A lysine on a strand of the target, a YhcH/YjgK/YiaL family protein from Clostridiaceae, is the centrepiece of this site: the starting 63-residue minibinder hydrogen-bonds to its backbone and gathers side chains around it.

Target: MIYSSIRTWRKEEQIYTERLHKALTFLERLDPETMEDEKFVLEEGTIFGFITSVHTEEIEARRPESHGKHMDIQFLIEGREKIGFIRKNHAIEILTDELKEKDNCFYRKDLDGEIFLDLKPGDFAVFFPEDIHRPQCISGEDSAIRKCVIKIRVD

Starting binder: QVYRFTDEEQEQLRAQYRARLAARRGIPPSEVSEDDVENAFYGSDDDSQELLWAFVRERRAQQ

Modelled complex:
């Protein structure tokens, strides 16, 4: 898992793969005044994403999840979002294994040792296949957020 | 080269996912749930991605 900001990510630029660098360069160049909620492709077969406006929910309503074939960049554009994080381990029960059908697993909501990332506009997190993440958790009174999600093939 | 979807293209892509789901299940498109369409539209599985890449390739060939 990587937790950083679009304002400072270039200070550690050498830790990012070519695919992550391409995706973060795209996020860095987004214009908040002209961007729209949209689907996009950065690299055919390899990198795609979307900008979406959604509402956060109580932590208990959100399902912890992971992906097998992609890493996720979760980038906050507007509002406040908490994202739960825990590394996979053998004690964490898979409730729904849909890796083949949907590139997704869901886990029990009662996760001992889960930490919460408190994202502000310009913050991002990268979740690898070994990272369990619980996105769209409420942070404060206002539930409205705008975010960009980029999915990158790991292979 | 970055490909950005218009609102119209996003609706067309959703319609393609709905039609494919309907055909595979042997039901009318109107009987496919919106949740199933959205899961495919945002899906990162190989099956959802195949349709996405085909759509992009077709749109680029028309430019």
């Amino acid at each position: 898992m990587i937790y950083s900001s679009i304002r400072t990510w270039r200070k550690e630029e050498q830790i990012y793969t070519e695919r992550l660098h391409k995706a973060l360069t795209f996020l860095e160049r987004l214009d908040p005044e002209t961007m729209e909620d949209e689907k996009f492709v950065l690299e055919e077969g390899t990198i795609f994403g979307f900008i979406t406006s959604v509402h956060t929910e109580e932590i208990e309503a959100r399902r912890p999840e992971s992906h097998g074939k992609h890493m996720d960049i979760q980038f906050l554009i507007e509002g406040r979002e908490k994202i739960g994080f825990i590394r996979k381990n053998h004690a964490i029960e898979i409730l729904t294994d849909e890796l083949k059908e949907k590139d997704n697993c869901f886990y029990r909501k009662d996760l001992d040792g889960e930490i919460f990332l408190d994202l502000k506009p310009g913050d991002f997190a990268v979740f690898f296949p070994e990272d369990i993440h619980r996105p769209q958790c409420i942070s404060g009174e206002d539930s409205a957020i705008r975010k960009c999600v980029i999915k990158i093939r790991v292979d | 080269q970055v490909y950005r979807f218009t609102d119209e293209e996003q609706e067309q892509l959703r319609a393609q996912y709905r039609a494919r789901l309907a055909a595979r299940r042997g039901i009318p498109p109107s009987e496919v749930s919106e949740d199933d369409v959205e899961n495919a539209f945002y899906g990162s599985d190989d099956d959802s991605q195949e349709l996405l890449w085909a759509f992009v390739r077709e749109r680029r060939a028309q430019q």

All structures here are predicted, and the binding outcomes are computed from them rather than measured. The lysine is target K39, and residues not marked as the target's are the binder's.

The first candidate is R4V/F5Y/R57Y. In the N-terminal loop, R4 salt-bridges target E38 and F5 lies against target K39 and F40, while R57 in helix 3 pairs with target E44. In predicted binding, this is a large step backward from the start. No reliable pose emerges, possibly because both salt bridges are removed.

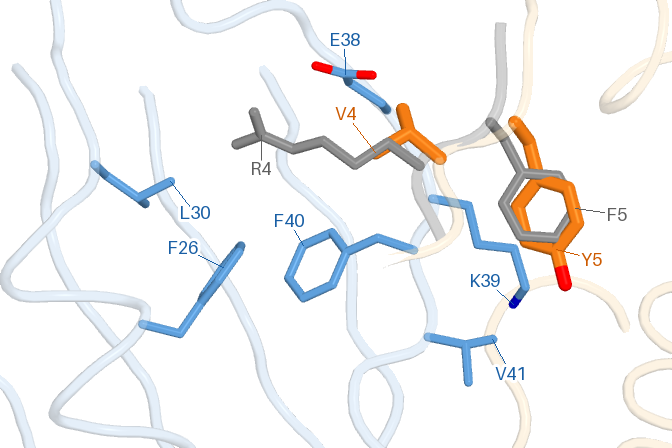
F5Y and R4V, with old side chains gray, new ones orange, and target residues including E38, K39 and F40 blue. Only one of the repeated predictions is pictured each time, with dashes for its possible hydrogen bonds; some don't hold up in repeat predictions, and the text doesn't count them.

L13M/F41R changes residues in helices 1 and 2 that both rest on target K39. This candidate is predicted to badly underperform the running best. It cannot be placed confidently, and an arginine beside the lysine may be repelled.

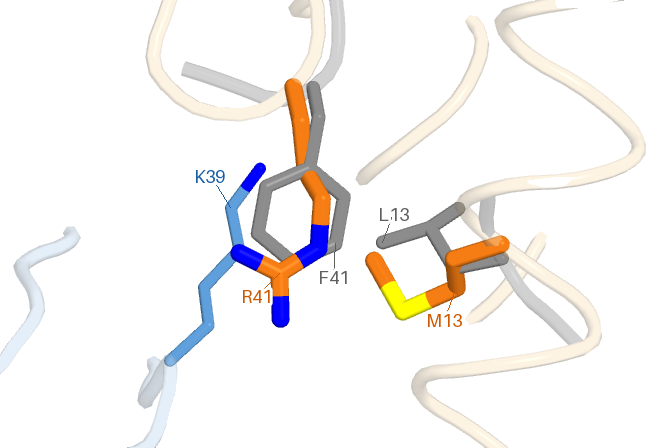
F41R and L13M beside target K39.

Y42V/D46Y/V56F alters Y42, which touches target F50, D46, which salt-bridges target K69 and R153, and V56, which grazes target V41. The computed outcome is strongly negative. V42 keeps its partner, Y46 lies along target K100 to D103, and F56 meets target V41 and E44. The added packing may not repay shrinking Y42 or accommodating bulkier rings.

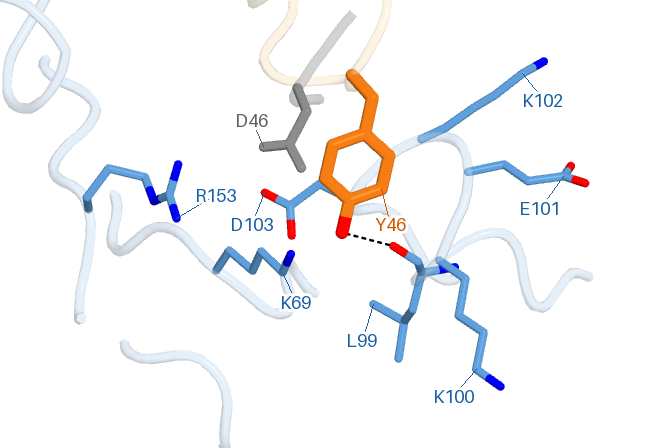
D46Y among target K69, R153 and L99 to D103.

D46P/Q49V replaces the same aspartate, at the start of helix 3, and a glutamine lying on target F48. With these mutations the binder is expected to bind more strongly, and it becomes the running best. P46 only brushes target K100 to K102, while V49 stays on target F48. Proline may steady the helix's first turn and valine may suit the aromatic ring, though neither is tested alone.

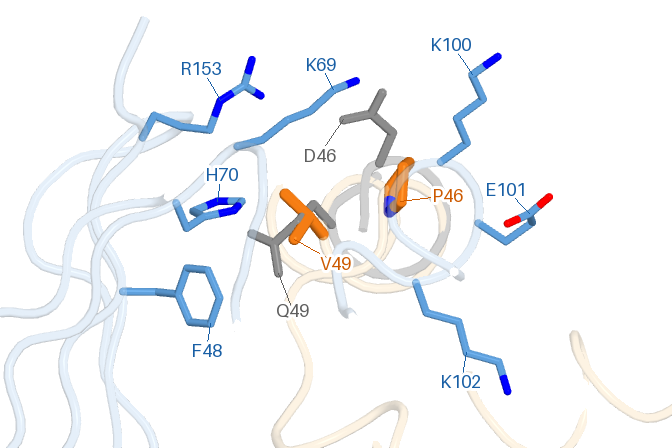
D46P and Q49V with target F48, K69, K100 to K102 and R153.

Y3R/R4E/P46V changes that proline, Y3, whose backbone pairs with target V41, and R4, which now touches target M35 as well as E38. For modelled binding, it is a major setback. No dependable pose results, plausibly in part because E4 would face the like charge of target E38.

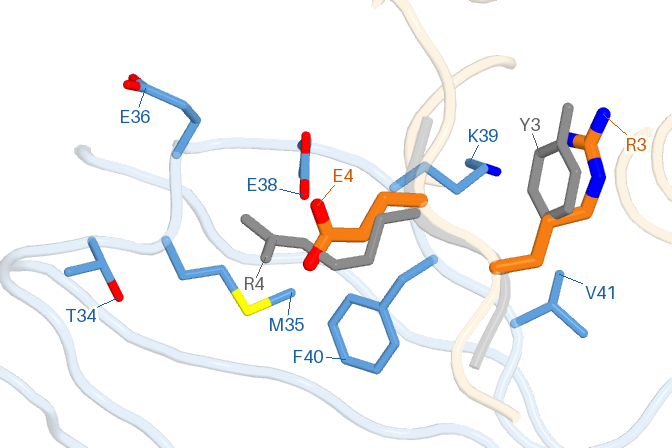
R4E and Y3R near target M35, E38 and V41.

F41D puts an acid where a ring leans on target K39. This candidate roughly matches the running best in predicted binding and is not kept. D41 retains the backbone hydrogen bond and salt-bridges the lysine, while Q10 loses its hydrogen bond to it. Gains and losses may cancel.

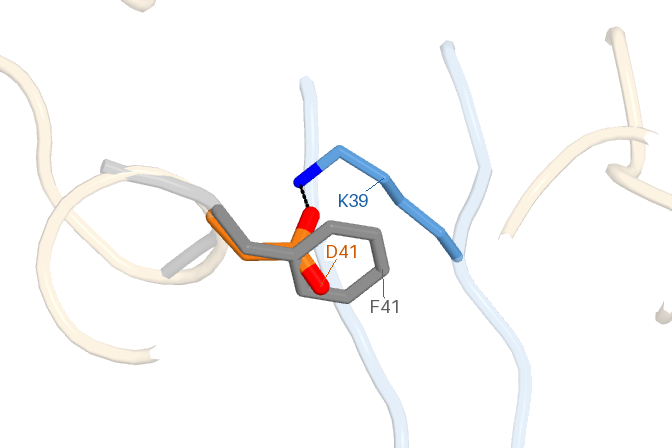
F41D next to target K39.

Y3F/F41M removes the hydroxyl from Y3, beside target V41, and the ring from position 41, beside target K39. The computed result is far worse. F3 gains packing on target V41, but M41 keeps only its backbone bond, and R4 stops packing against target E38. Unlike aspartate, methionine offers no charge in return for the ring, which may contribute.

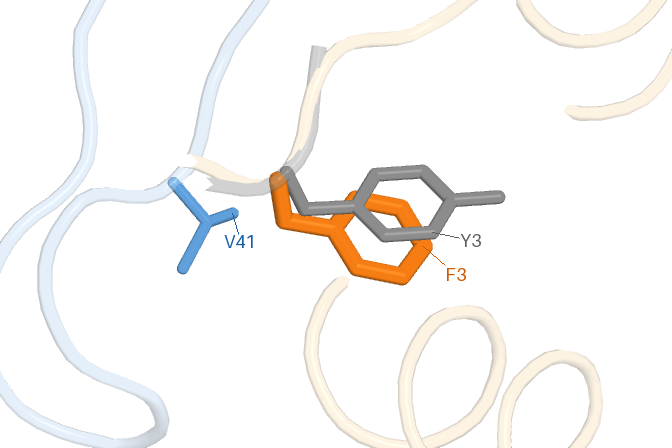
Y3F beside target V41.

V2T/L13E makes two contacts polar: V2 sits against target F26 and L42, and L13 against target K39. The binder is predicted to bind less strongly. E13 adds a salt bridge to the lysine, but T2 loses target F26, so the charge pair may not cover the lost hydrophobic contact.

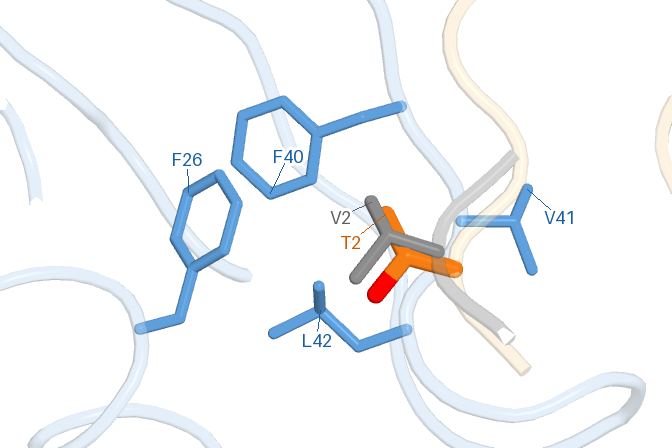
V2T with target F26, F40, V41 and L42.

S30E/L52Q/W53T combines a loop position off the interface with two in helix 3. L52 touches target K39, V41 and F48, and W53 covers target V41, E44, G45 and F48. In predicted binding this is an improvement, and all three mutations carry forward. Q52 hydrogen-bonds to target K39, and T53 to the backbone of target G45. These bonds may suit this partly polar patch better than bulk does.

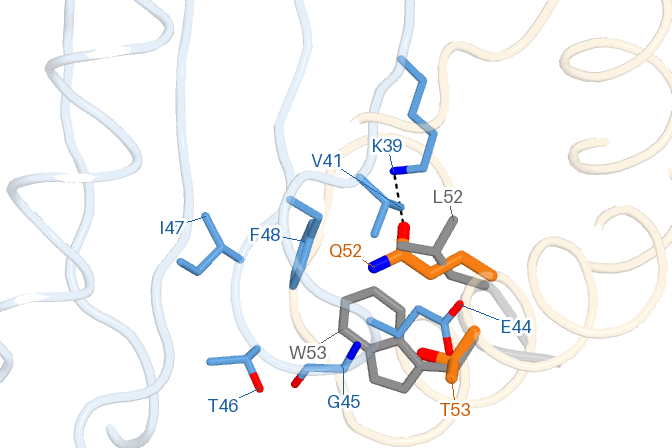
W53T and L52Q facing target K39, V41, E44, G45 and F48.

F41P again replaces the helix 2 ring on target K39. The candidate falls far short of the running best in modelled binding. P41 keeps both kinds of contact with the lysine, while Q10 loses its hydrogen bond there and its contact with target E38. F41D shares those losses without harm, so proline distorting the helix is a likelier cause.

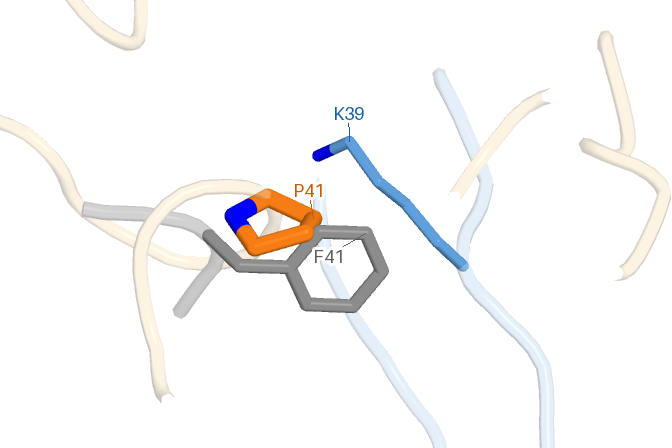
F41P beside target K39.

D45W changes a loop residue that touches target K102. The computed outcome is positive, making this the running best. W45 lies against the same lysine, and P46 now settles onto it too. A broad indole probably covers the lysine's aliphatic stem better than aspartate can.

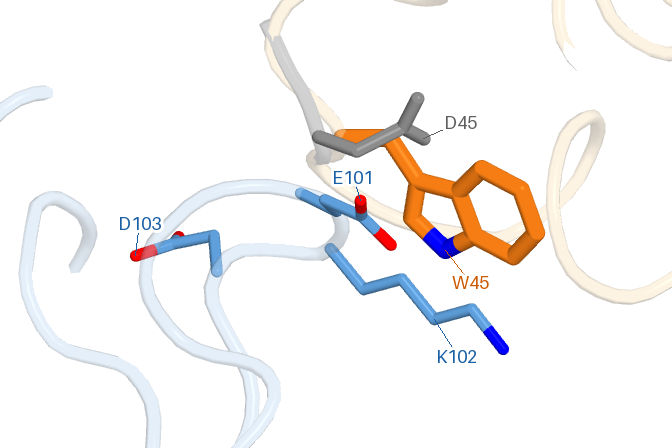
D45W with target E101, K102 and D103.

Y3R/Y42F/V49K alters residues contacting target V41, F50 and F48, respectively. The binder is expected to bind much less strongly. Without a trustworthy pose the cause is uncertain, though a charge against target F48 is one suspect.

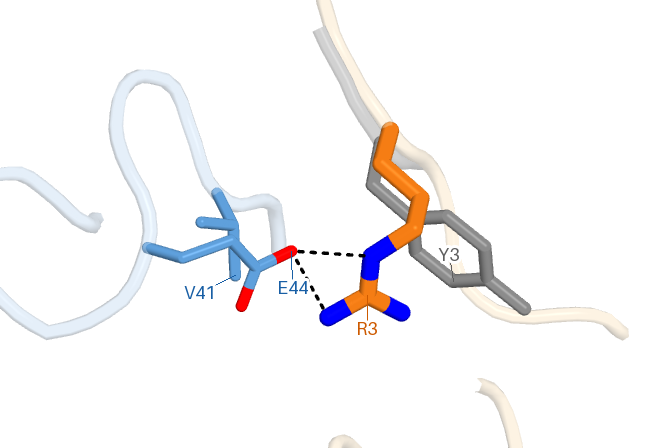
Y3R near target V41 and E44.

Y3A/F5Y changes the two N-terminal residues whose backbones pair with target V41 and K39. In predicted binding, it is a big step down. Again the binder finds no convincing placement. Alanine may favor the extended backbone less, or the new hydroxyl may fit poorly near target F40.

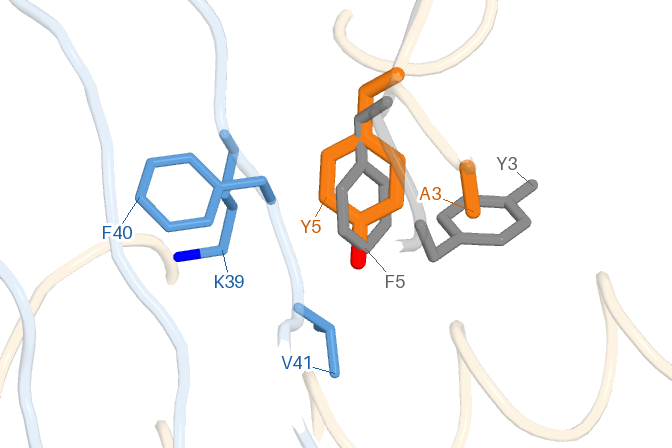
F5Y and Y3A laid onto the earlier design's pose, with target K39, F40 and V41.

Y3W enlarges the ring on the residue paired with target V41. Its predicted binding is about level with the running best, so tyrosine stays. The backbone bond persists, suggesting that another large aromatic can do the same job.

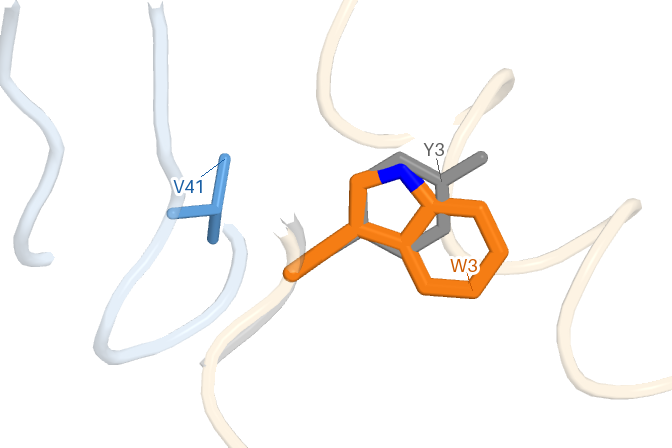
Y3W beside target V41.

G43A/Q52A/R57N alters G43, which skims target F48 and K151, Q52, which bonds to target K39, and R57, which pairs with target E44. The computed effect is sharply negative. All three new residues make only glancing contact, so the lost hydrogen bond and salt bridge are the likely cost.

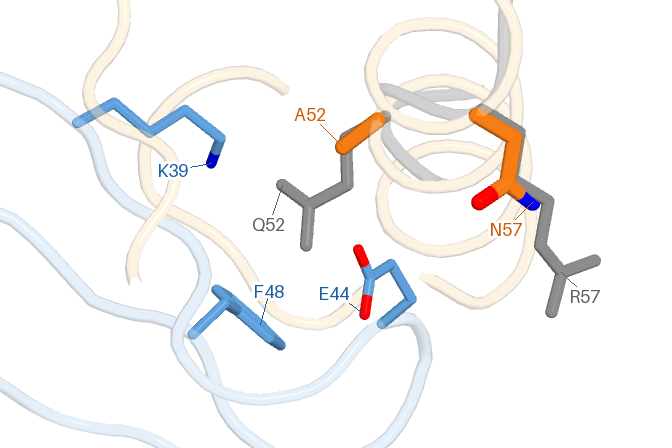
Q52A and R57N with target K39, E44 and F48.

Y3V/W45F shrinks the aromatics by target V41 and K102. Modelled binding becomes much weaker. V3 keeps the backbone bond and F45 still meets target K102, although L13 leaves target K39. These contacts do not readily explain so large a drop.

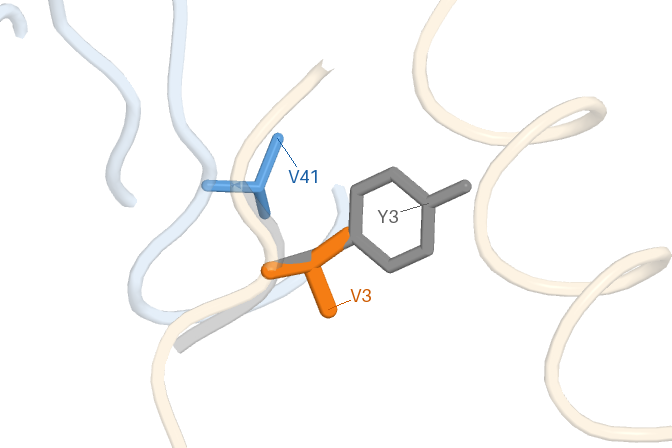
Y3V beside target V41.

F5W/Q10D/V49A changes F5, lying along target K39 to V41, Q10, bonded to the backbone of target K39, and V49, resting on target F48. For predicted binding, this is a heavy loss. No pose is credible. Tryptophan may crowd the strand, while the shorter residues may fail to reach their partners.

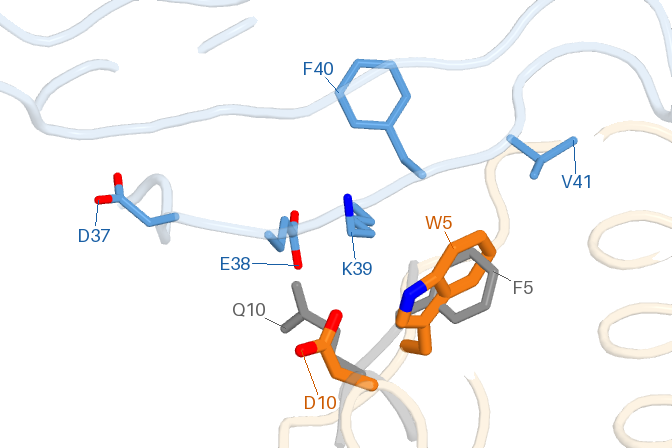
F5W and Q10D along target D37 to V41.

The best design overall carries S30E/D45W/D46P/Q49V/L52Q/W53T and is predicted to bind far better than the start, with a confidently modelled interface.

Final binder: QVYRFTDEEQEQLRAQYRARLAARRGIPPEEVSEDDVENAFYGSWPDSVELQTAFVRERRAQQ

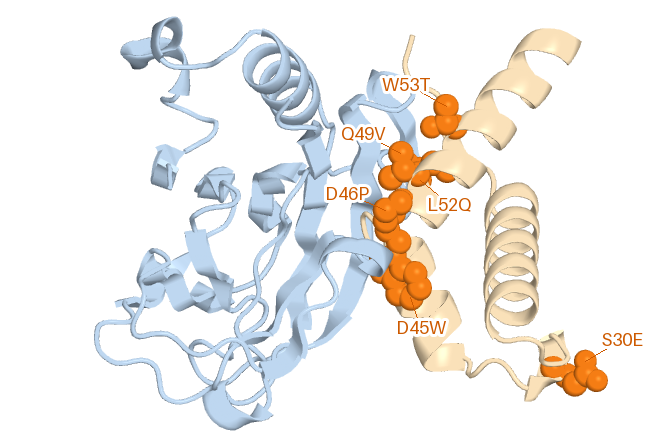
The final complex, with the target pale blue, the binder pale orange, and side chains that differ from the start as orange spheres.

The predictions favor a binder whose N-terminus pairs, backbone to backbone, with target K39 and V41. That stretch does best with hydrophobic V2, tyrosine or tryptophan at position 3, R4 facing target E38, and phenylalanine at position 5. Target K39 is best surrounded by packing from L13 and F41 and hydrogen bonds from Q10 and Q52, with aspartate an even trade at position 41.

Further along, the models favor Y42 on target F50, W45 and P46 on target K102, V49 on target F48, T53 bonding to target G45, and R57 and R60 opposite target E44. Only the gain from D45W is isolated. The predictions argue against proline at position 41 and, less certainly because those mutations come in groups, against small or charged residues at position 3, larger rings at position 5, and like charges facing target E38 or K39.